Researcher: The target is an SMI1/KNR4 family (SUKH-1) protein from Flavobacteriaceae.

Target sequence: MIQFEIENELITQEELEEFEQQLDGLKLPEDYKAHMLKYNGGITIEDYICGDNENIKFMYFLPIKYGSDTMENSLIAREDVLPINDIYIGAVRGGELCMSLGENNGSIYVFYSDGERIDLASSFTEFINGLSLM

Starting antibody Fv, numbered sequentially along each chain: VH: EVKLEESGGGLVQPGGSMKLSCATSGFDFNRYAIDWVRQSPEKGLEWVAEINSMLADYATYYAESVKGRFTISRDDSKRRVYLQMNTLRAEDTGIYYCTGRHFLAHHLRYWGQGTLVTVSA VL: DVVMTQTPLSLPVSLGNQASISCRSSQSLVLRNGEIQLHWYLQKPGQSPKLLIYKVSNRASGVPDRFSGSGSGTDFTLKISRVEAEDLGVYFCSQLLNHRATFGSGTKLEIK

Predicted starting complex, target first:
């Protein structure tokens, strides 16, 4: 079982809903919300790879509200990088960890500066289950 | 409110040294590369140096005209970037802008107001 | 280095008329995903440059729709459909691939 370290103040249900209101009617998946209420982001103690791909190193999830780099701050940055209904949820080494909130609600991929996109999971739960020790 | 504020410019003699600072706020600094761009009447806009984010291993890059003389660094805890300029030459004269680029993007989204560096006897 | 060539260098225009600025890059600006990384900046008098258009045709936040960008291959165009006094300044095209930014020499838009 993967242990996430809590780095920032935890959010309440109300604070999570306040963030969700900024998404212009889009909804966060319930499994992602559950993680965020428990950890509000999180890093791993050990090094993990994503989707059995040894070249994709998990770094961390972004927190909501509390922290130096938050989900709220990232909403502005995504508009000139990601498709309109996608958000950043965290980071991998050299790339961003992204979630689609539109047609493929909850699907997770990585995006790199050379334009490469690698689809990793159809849900947050599948993404977490796809993490493995390096 | 995004802010990038340069400081440390001024008058310096050829061969001298100067350190520029860029204070940033209002964006997720840890995901941004910071680029210095300078402007002069003779050369227009000229890219000088870049320091990338932690996710890109803080990689640094320099224009050939400044390599070996300039050093870019960052302090993420203070959300500041520095440009140490040594062995200054007259052609280094210009307005120096601090700029912000998301590390996955290829455009300079945020620009400071600039600080003037004059290298003259 | 990627050379960015802008024409014209000076563009006098009457208010309300169309303006057109050309930019040519010496190399392809296309990423793996097909996106073209050609950008435009505007420097108004007494100000720093500001992002105007990114990835050929996308207007930055707050940029009016009278600004449009287009292009293919290595040839790009910025158009202003009805020039207003607030549009005056110097326009730069730019690329920042392979960790080395280069800029065009600028096009100064001024009232005829």
């Amino acid at each position: 079982m993967i242990q996430f370290e809590i780095e920032n103040e935890l959010i309440t249900q109300e604070e999570l809903e306040e963030f969700e209101q900024q998404l212009d009617g889009l909804k966060l998946p319930e499994d992602y919300k559950a993680h965020m209420l428990k950890y509000n982001g999180g890093i791993t103690i050990e090094d993990y790879i994503c989707g059995d791909n040894e070249n994709i190193k998990f770094m961390y999830f972004l927190p909501i509200k509390y922290g130096s780099d938050t989900m709220e701050n990232s909403l502005i940055a995504r508009e000139d990088v990601l498709p309109i209904n996608d958000i950043y949820i965290g980071a991998v080494r050299g790339g961003e960890l992204c979630m689609s909130l539109g047609e493929n609600n909850g699907s997770i991929y990585v995006f790199y500066s050379d334009g490469e996109r690698i689809d990793l999971a159809s849900s947050f739960t599948e993404f977490i289950n796809g993490l493995s020790l390096m | 409110e995004v802010k990038l504020e340069e400081s440390g410019g001024g008058l310096v003699q050829p061969g001298g040294s100067m350190k520029l600072s860029c204070a940033t706020s209002g964006f997720d600094f840890n995901r941004y590369a910071i680029d210095w761009v300078r402007q002069s009447p003779e050369k227009g806009l000229e890219w000088v140096a870049e320091i990338n984010s932690m996710l890109a291993d803080y990689a640094t890059y320099y224009a050939e005209s400044v390599k070996g003389r300039f050093t870019i660094s960052r302090d993420d805890s203070k959300r500041r970037v520095y440009l140490q300029m040594n062995t200054l030459r007259a052609e280094d004269t210009g307005i120096y802008y601090c700029t912000g680029r998301h590390f996955l993007a290829h455009h300079l989204r945020y620009w400071g107001q600039g600080t003037l560096v004059t290298v003259s006897a | 280095d990627v050379v960015m060539t802008q024409t014209p260098l000076s563009l006098p225009v009457s208010l309300g008329n169309q303006a057109s600025i050309s930019c040519r890059s010496s190399q392809s600006l296309v990423l793996r995903n097909g996106e073209i990384q050609l950008h435009w900046y505007l420097q108004k008098p007494g100000q720093s440059p500001k992002l105007l258009i990114y990835k050929v045709s996308n207007r930055a936040s707050g940029v009016p729709d009278r600004f449009s960008g287009s292009g293919s291959g290595t040839d790009f165009t910025l158009k202003i459909s009805r020039v207003e006094a607030e549009d005056l300044g110097v326009y730069f095209c730019s690329q920042l691939l392979n960790h080395r930014a280069t800029f065009g020499s600028g096009t100064k838009l001024e009232i005829k």

Modeller: Every structure and effect on binding here comes from computation, not experiment.

Researcher: The first trial changes VH tyrosine 32 to arginine, VH arginine 109 to methionine and VL tyrosine 54 to phenylalanine. What happens?

Modeller: It scores far below the starting design, which remains our reference. Originally, VH Tyr32 grazes target Ala77, VL Tyr54 rests on target Asp80, and VH Arg109 forms salt bridges with target Glu79 and Asp80. Methionine cannot pair with those acids, but the mutant has no reliable placement, so no single mutation can be blamed.

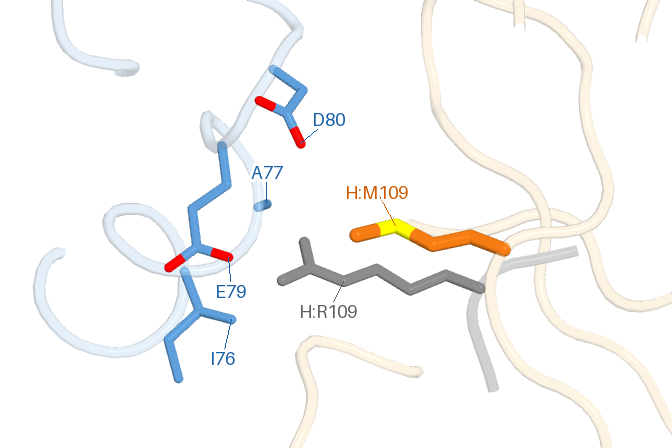
VH arginine 109 to methionine near target Ile76, Glu79 and Asp80, with the old side chain gray, the new one orange and target residues blue. In every panel, a dashed line is a polar contact in that particular model; the text follows the consensus of the predictions, so the two can differ.

Researcher: What about VL arginine 32 to serine?

Modeller: The modelled interaction gets weaker. In CDR-L1, arginine packs against target Asp114 and Glu116, forms salt bridges with both, and bonds backbone to backbone with Asp114. Serine makes only a hydrogen bond to the Asp114 backbone, and may be too small for this spot.

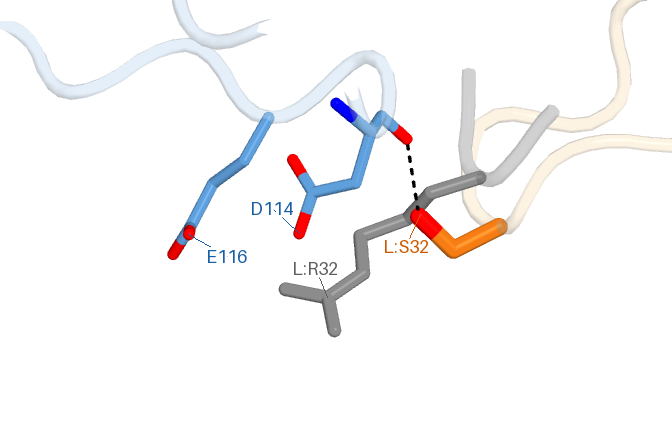
VL arginine 32 to serine beside target Asp114 and Glu116.

Researcher: And VH aspartate 28 to serine?

Modeller: It scores level with the reference and is not kept. This CDR-H1 residue trades packing on target Asn73 for a hydrogen bond to target Asp69. Meanwhile, VH Arg109 loses its bonds to target Glu79 and the Ile76 backbone, perhaps cancelling any gain.

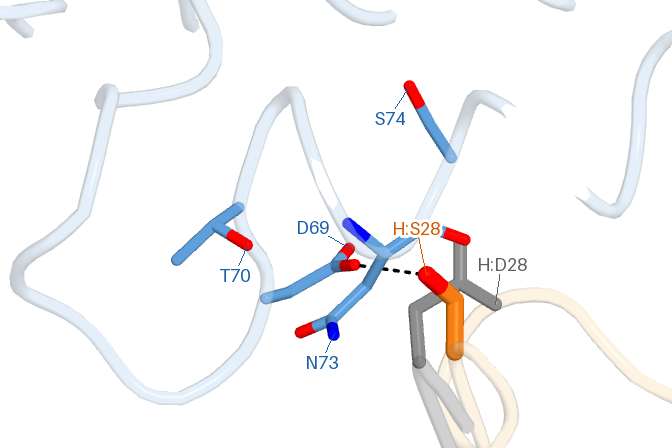
VH aspartate 28 to serine near target Asp69 and Asn73.

Researcher: Suppose VH aspartate 28 to serine comes with VH asparagine 30 to leucine and VH leucine 55 to isoleucine?

Modeller: The set scores above the reference and replaces it. VH Ser28 bonds to target Asp69 while touching Asn73. VH Leu30 packs on target Ser68 and Asp69, which asparagine only brushed. In CDR-H2, Ile55 keeps leucine's contact with target Ala91 and its backbone bond to Gly94, and adds packing on Gly94 and Gly95. Glycines leave the backbone exposed, which may suit a side chain that branches close to its own. Closer packing plausibly helps, though the credit belongs to the set.

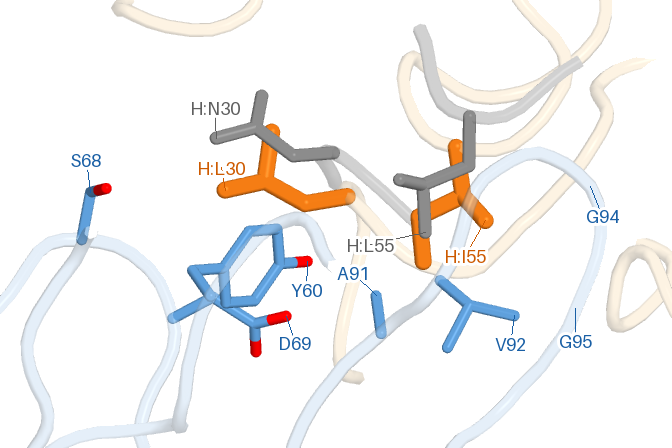
VH leucine 55 to isoleucine and asparagine 30 to leucine, with target Ser68, Asp69, Ala91, Gly94 and Gly95.

Researcher: How does VH alanine 56 to leucine fare?

Modeller: It is predicted to be harmless, with no gain, so alanine stays. Leucine reaches target Gly94, where alanine has no lasting contact, but VH His102 loses a hydrogen bond to target Tyr88. The two may offset each other.

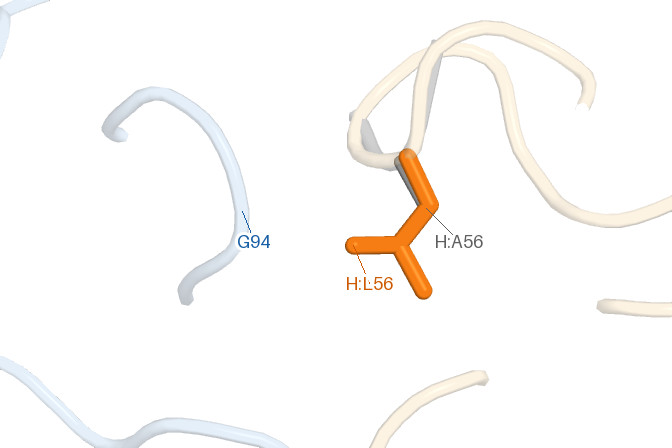
VH alanine 56 to leucine beside target Gly94.

Researcher: What of VH phenylalanine 103 to serine, VH histidine 106 to phenylalanine and VL leucine 31 to histidine together?

Modeller: They are predicted to be very harmful. In the reference, CDR-H3 lays Phe103 over target Gly95 and Glu96 and bonds His106 to the target Ser113 backbone, while VL Leu31 touches target Asp114. The mutations remove a ring at one site and hydrogen-bonding ability at another, but with no dependable model of the complex, the cause is unresolved.

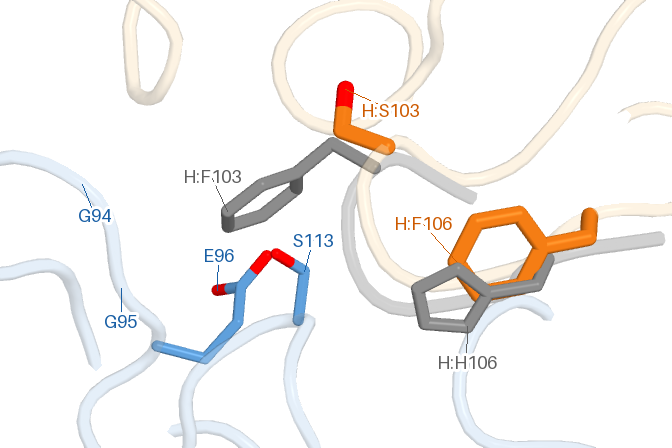
VH phenylalanine 103 to serine and histidine 106 to phenylalanine, near target Gly95, Glu96 and Ser113.

Researcher: And VH phenylalanine 103 to tyrosine alone?

Modeller: That scores below the reference. Tyrosine keeps the packing on target Gly95 and Glu96 and adds hydrogen bonds to both backbones and the Glu96 side chain. The contacts don't explain the drop, though taking a hydroxyl out of water can cost more than its new bonds repay.

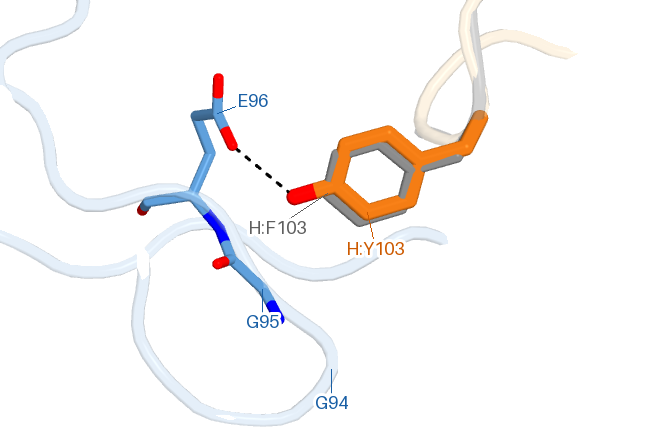
VH phenylalanine 103 to tyrosine against target Gly94, Gly95 and Glu96.

Researcher: What does VH arginine 31 to glutamate do?

Modeller: The modelled interaction is about unchanged, and arginine stays. Arginine packs on target Leu62, bonds to the Gly90 backbone and forms salt bridges with Asp69 and Glu96. Glutamate loses these and puts a like charge near Glu96, and VH His102 loses contacts too. However, target Asp69 gains backbone hydrogen bonds from VH Phe29 and Leu30 and a salt bridge with VH Arg79, which may compensate.

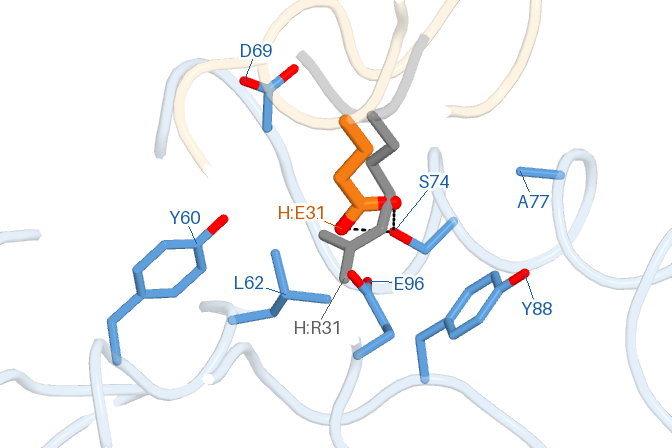
VH arginine 31 to glutamate among target Leu62, Asp69, Tyr88 and Glu96.

Researcher: How about VH serine 53 to asparagine?

Modeller: It is predicted to be helpful and becomes the new reference. Neither residue holds a contact with the target. Elsewhere, VH Arg109 regains packing on target Asp80, while VH Tyr32 and VL Asn33 each lose a contact. An indirect effect on the shape of CDR-H2 is possible, but the contacts give no clear reason.

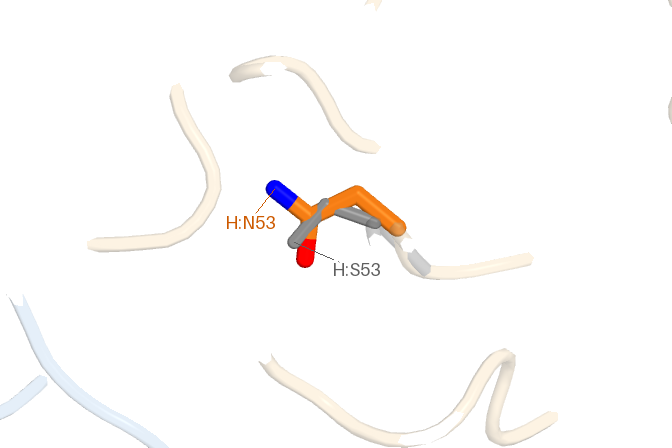
VH serine 53 to asparagine, with no target residue close enough to draw.

Researcher: What follows from VH isoleucine 55 to serine?

Modeller: The modelled interaction gets much weaker. Serine keeps the backbone bond to target Gly94 and hydrogen-bonds to the backbones of Val92 and Gly94, but gives up isoleucine's packing on Ala91, Gly94 and Gly95. Polar bonds apparently cannot replace a close nonpolar fit here.

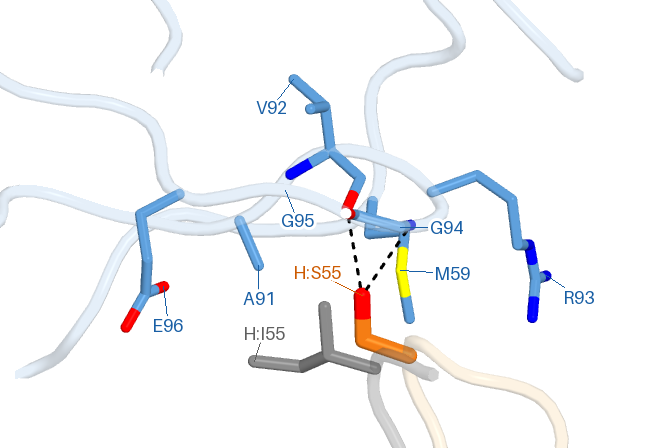
VH isoleucine 55 to serine near target Ala91, Val92, Gly94 and Gly95.

Researcher: Take VH aspartate 57 to tyrosine, VH leucine 104 to phenylalanine and VL tyrosine 54 to arginine. What is the result?

Modeller: The combination scores far below the reference. Beforehand, VH Asp57 just reaches target Arg93, VL Tyr54 lies on target Asp80, and VH Leu104 nestles among target Glu96, Phe111, Tyr112 and Ser113. A ring might crowd that site, but the mutant's position is too uncertain to test the idea or separate the mutations.

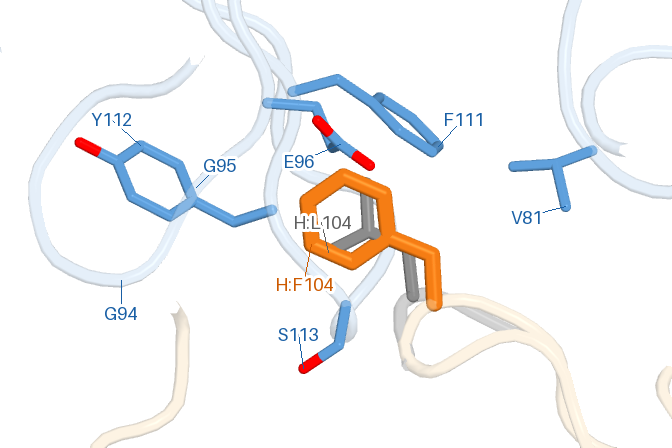
VH leucine 104 to phenylalanine among target Glu96, Phe111, Tyr112 and Ser113.

Researcher: And VH isoleucine 55 to leucine with VL arginine 32 to serine and VL glutamate 35 to asparagine?

Modeller: This trial is predicted to be harmful. VH Leu55 packs on target Met59 and Ala91, leaving the glycines' surface while keeping the backbone bond. VL Ser32 again loses arginine's contacts with the target Asp114 and Glu116 side chains, and VL position 35 has no stable contact either way. Serine already scored lower alone, so leucine's share is unclear.

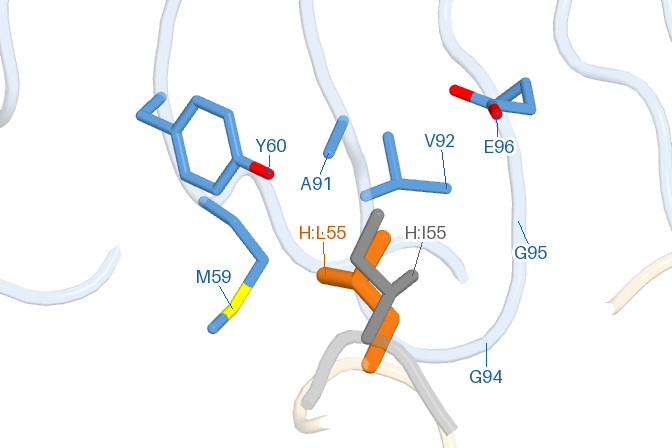
VH isoleucine 55 to leucine near target Met59, Ala91, Gly94 and Gly95.

Researcher: Where does VH histidine 107 to tyrosine land?

Modeller: It scores below the reference. Histidine packs on target Asp80 and hydrogen-bonds to its side chain, whereas tyrosine bonds only to its backbone. VH His102 also loses packing on target Glu96. The smaller ring seems better placed to engage the acid.

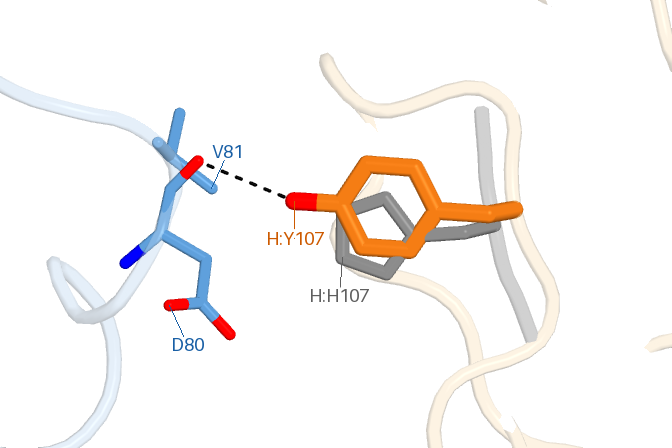
VH histidine 107 to tyrosine beside target Asp80 and Val81.

Researcher: What about VH isoleucine 55 to phenylalanine?

Modeller: It is predicted to be very harmful. The backbone bond to target Gly94 survives, but the ring packs on target Met59, Tyr60 and Ala91, no longer on Gly94 and Gly95. Serine and leucine also lack that glycine packing, suggesting that shape matters beyond simply being nonpolar.

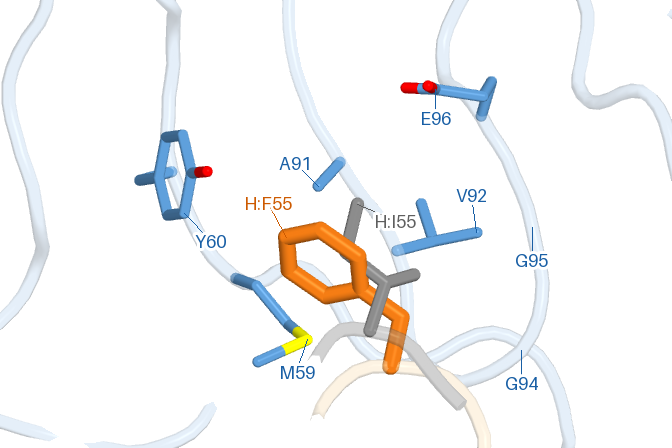
VH isoleucine 55 to phenylalanine near target Met59, Tyr60, Ala91 and Gly94.

Researcher: And VL arginine 32 to histidine?

Modeller: It scores about the same as the reference, so arginine stays. Histidine loses the packing and salt bridges with target Asp114 and Glu116 but keeps the backbone-to-backbone bond with Asp114. The salt bridges therefore look dispensable, and serine's drop may reflect its size or altered backbone bonding.

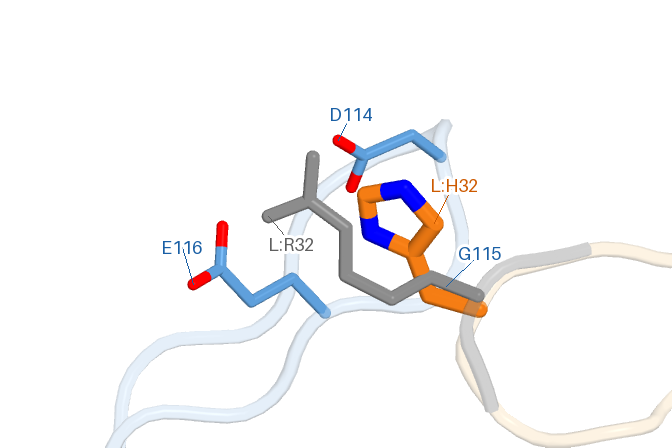
VL arginine 32 to histidine beside target Asp114, Gly115 and Glu116.

Researcher: Which design is best overall?

Modeller: The one combining VH aspartate 28 to serine, asparagine 30 to leucine, serine 53 to asparagine and leucine 55 to isoleucine, with VL unchanged. It scores far above the start, and its interface is predicted with confidence.

Its sequence is: VH: EVKLEESGGGLVQPGGSMKLSCATSGFSFLRYAIDWVRQSPEKGLEWVAEINNMIADYATYYAESVKGRFTISRDDSKRRVYLQMNTLRAEDTGIYYCTGRHFLAHHLRYWGQGTLVTVSA VL: DVVMTQTPLSLPVSLGNQASISCRSSQSLVLRNGEIQLHWYLQKPGQSPKLLIYKVSNRASGVPDRFSGSGSGTDFTLKISRVEAEDLGVYFCSQLLNHRATFGSGTKLEIK

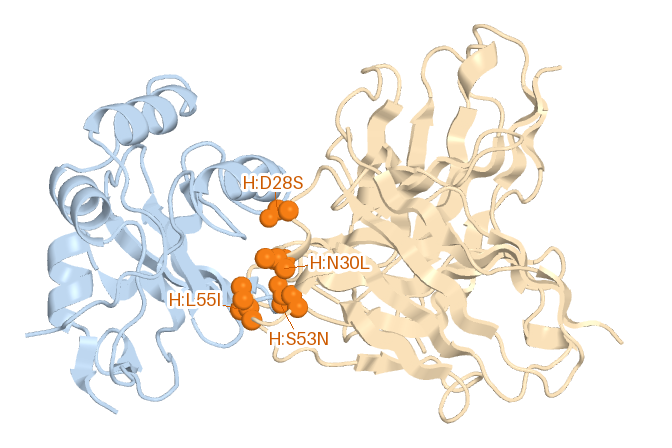
The final complex, with the target pale blue, the binder pale orange and side chains that differ from the start as orange spheres.

Researcher: What does this target want from a binder?

Modeller: The predictions favor close packing on the target's Ala91, Gly94 and Gly95, best supplied among the residues tried by VH Ile55, with Phe103 covering Gly95 and Glu96. They favor VH His107 at target Asp80, and arginine or histidine at VL 32, bonded to the target Asp114 backbone. VH Asn53 helps for unclear reasons, and VH Ser28 and Leu30, near target Asp69, help as a set with Ile55.

VH Leu104, His106 and Arg109 and VL Leu31 and Tyr54 also carry the modelled interface, but were changed only in groups, so keeping them is a precaution. The predictions argue against serine or phenylalanine at VH 55, tyrosine at VH 103 or 107, and serine at VL 32. Although the site is acidic, they reward fit more consistently than salt bridges or added hydrogen bonds.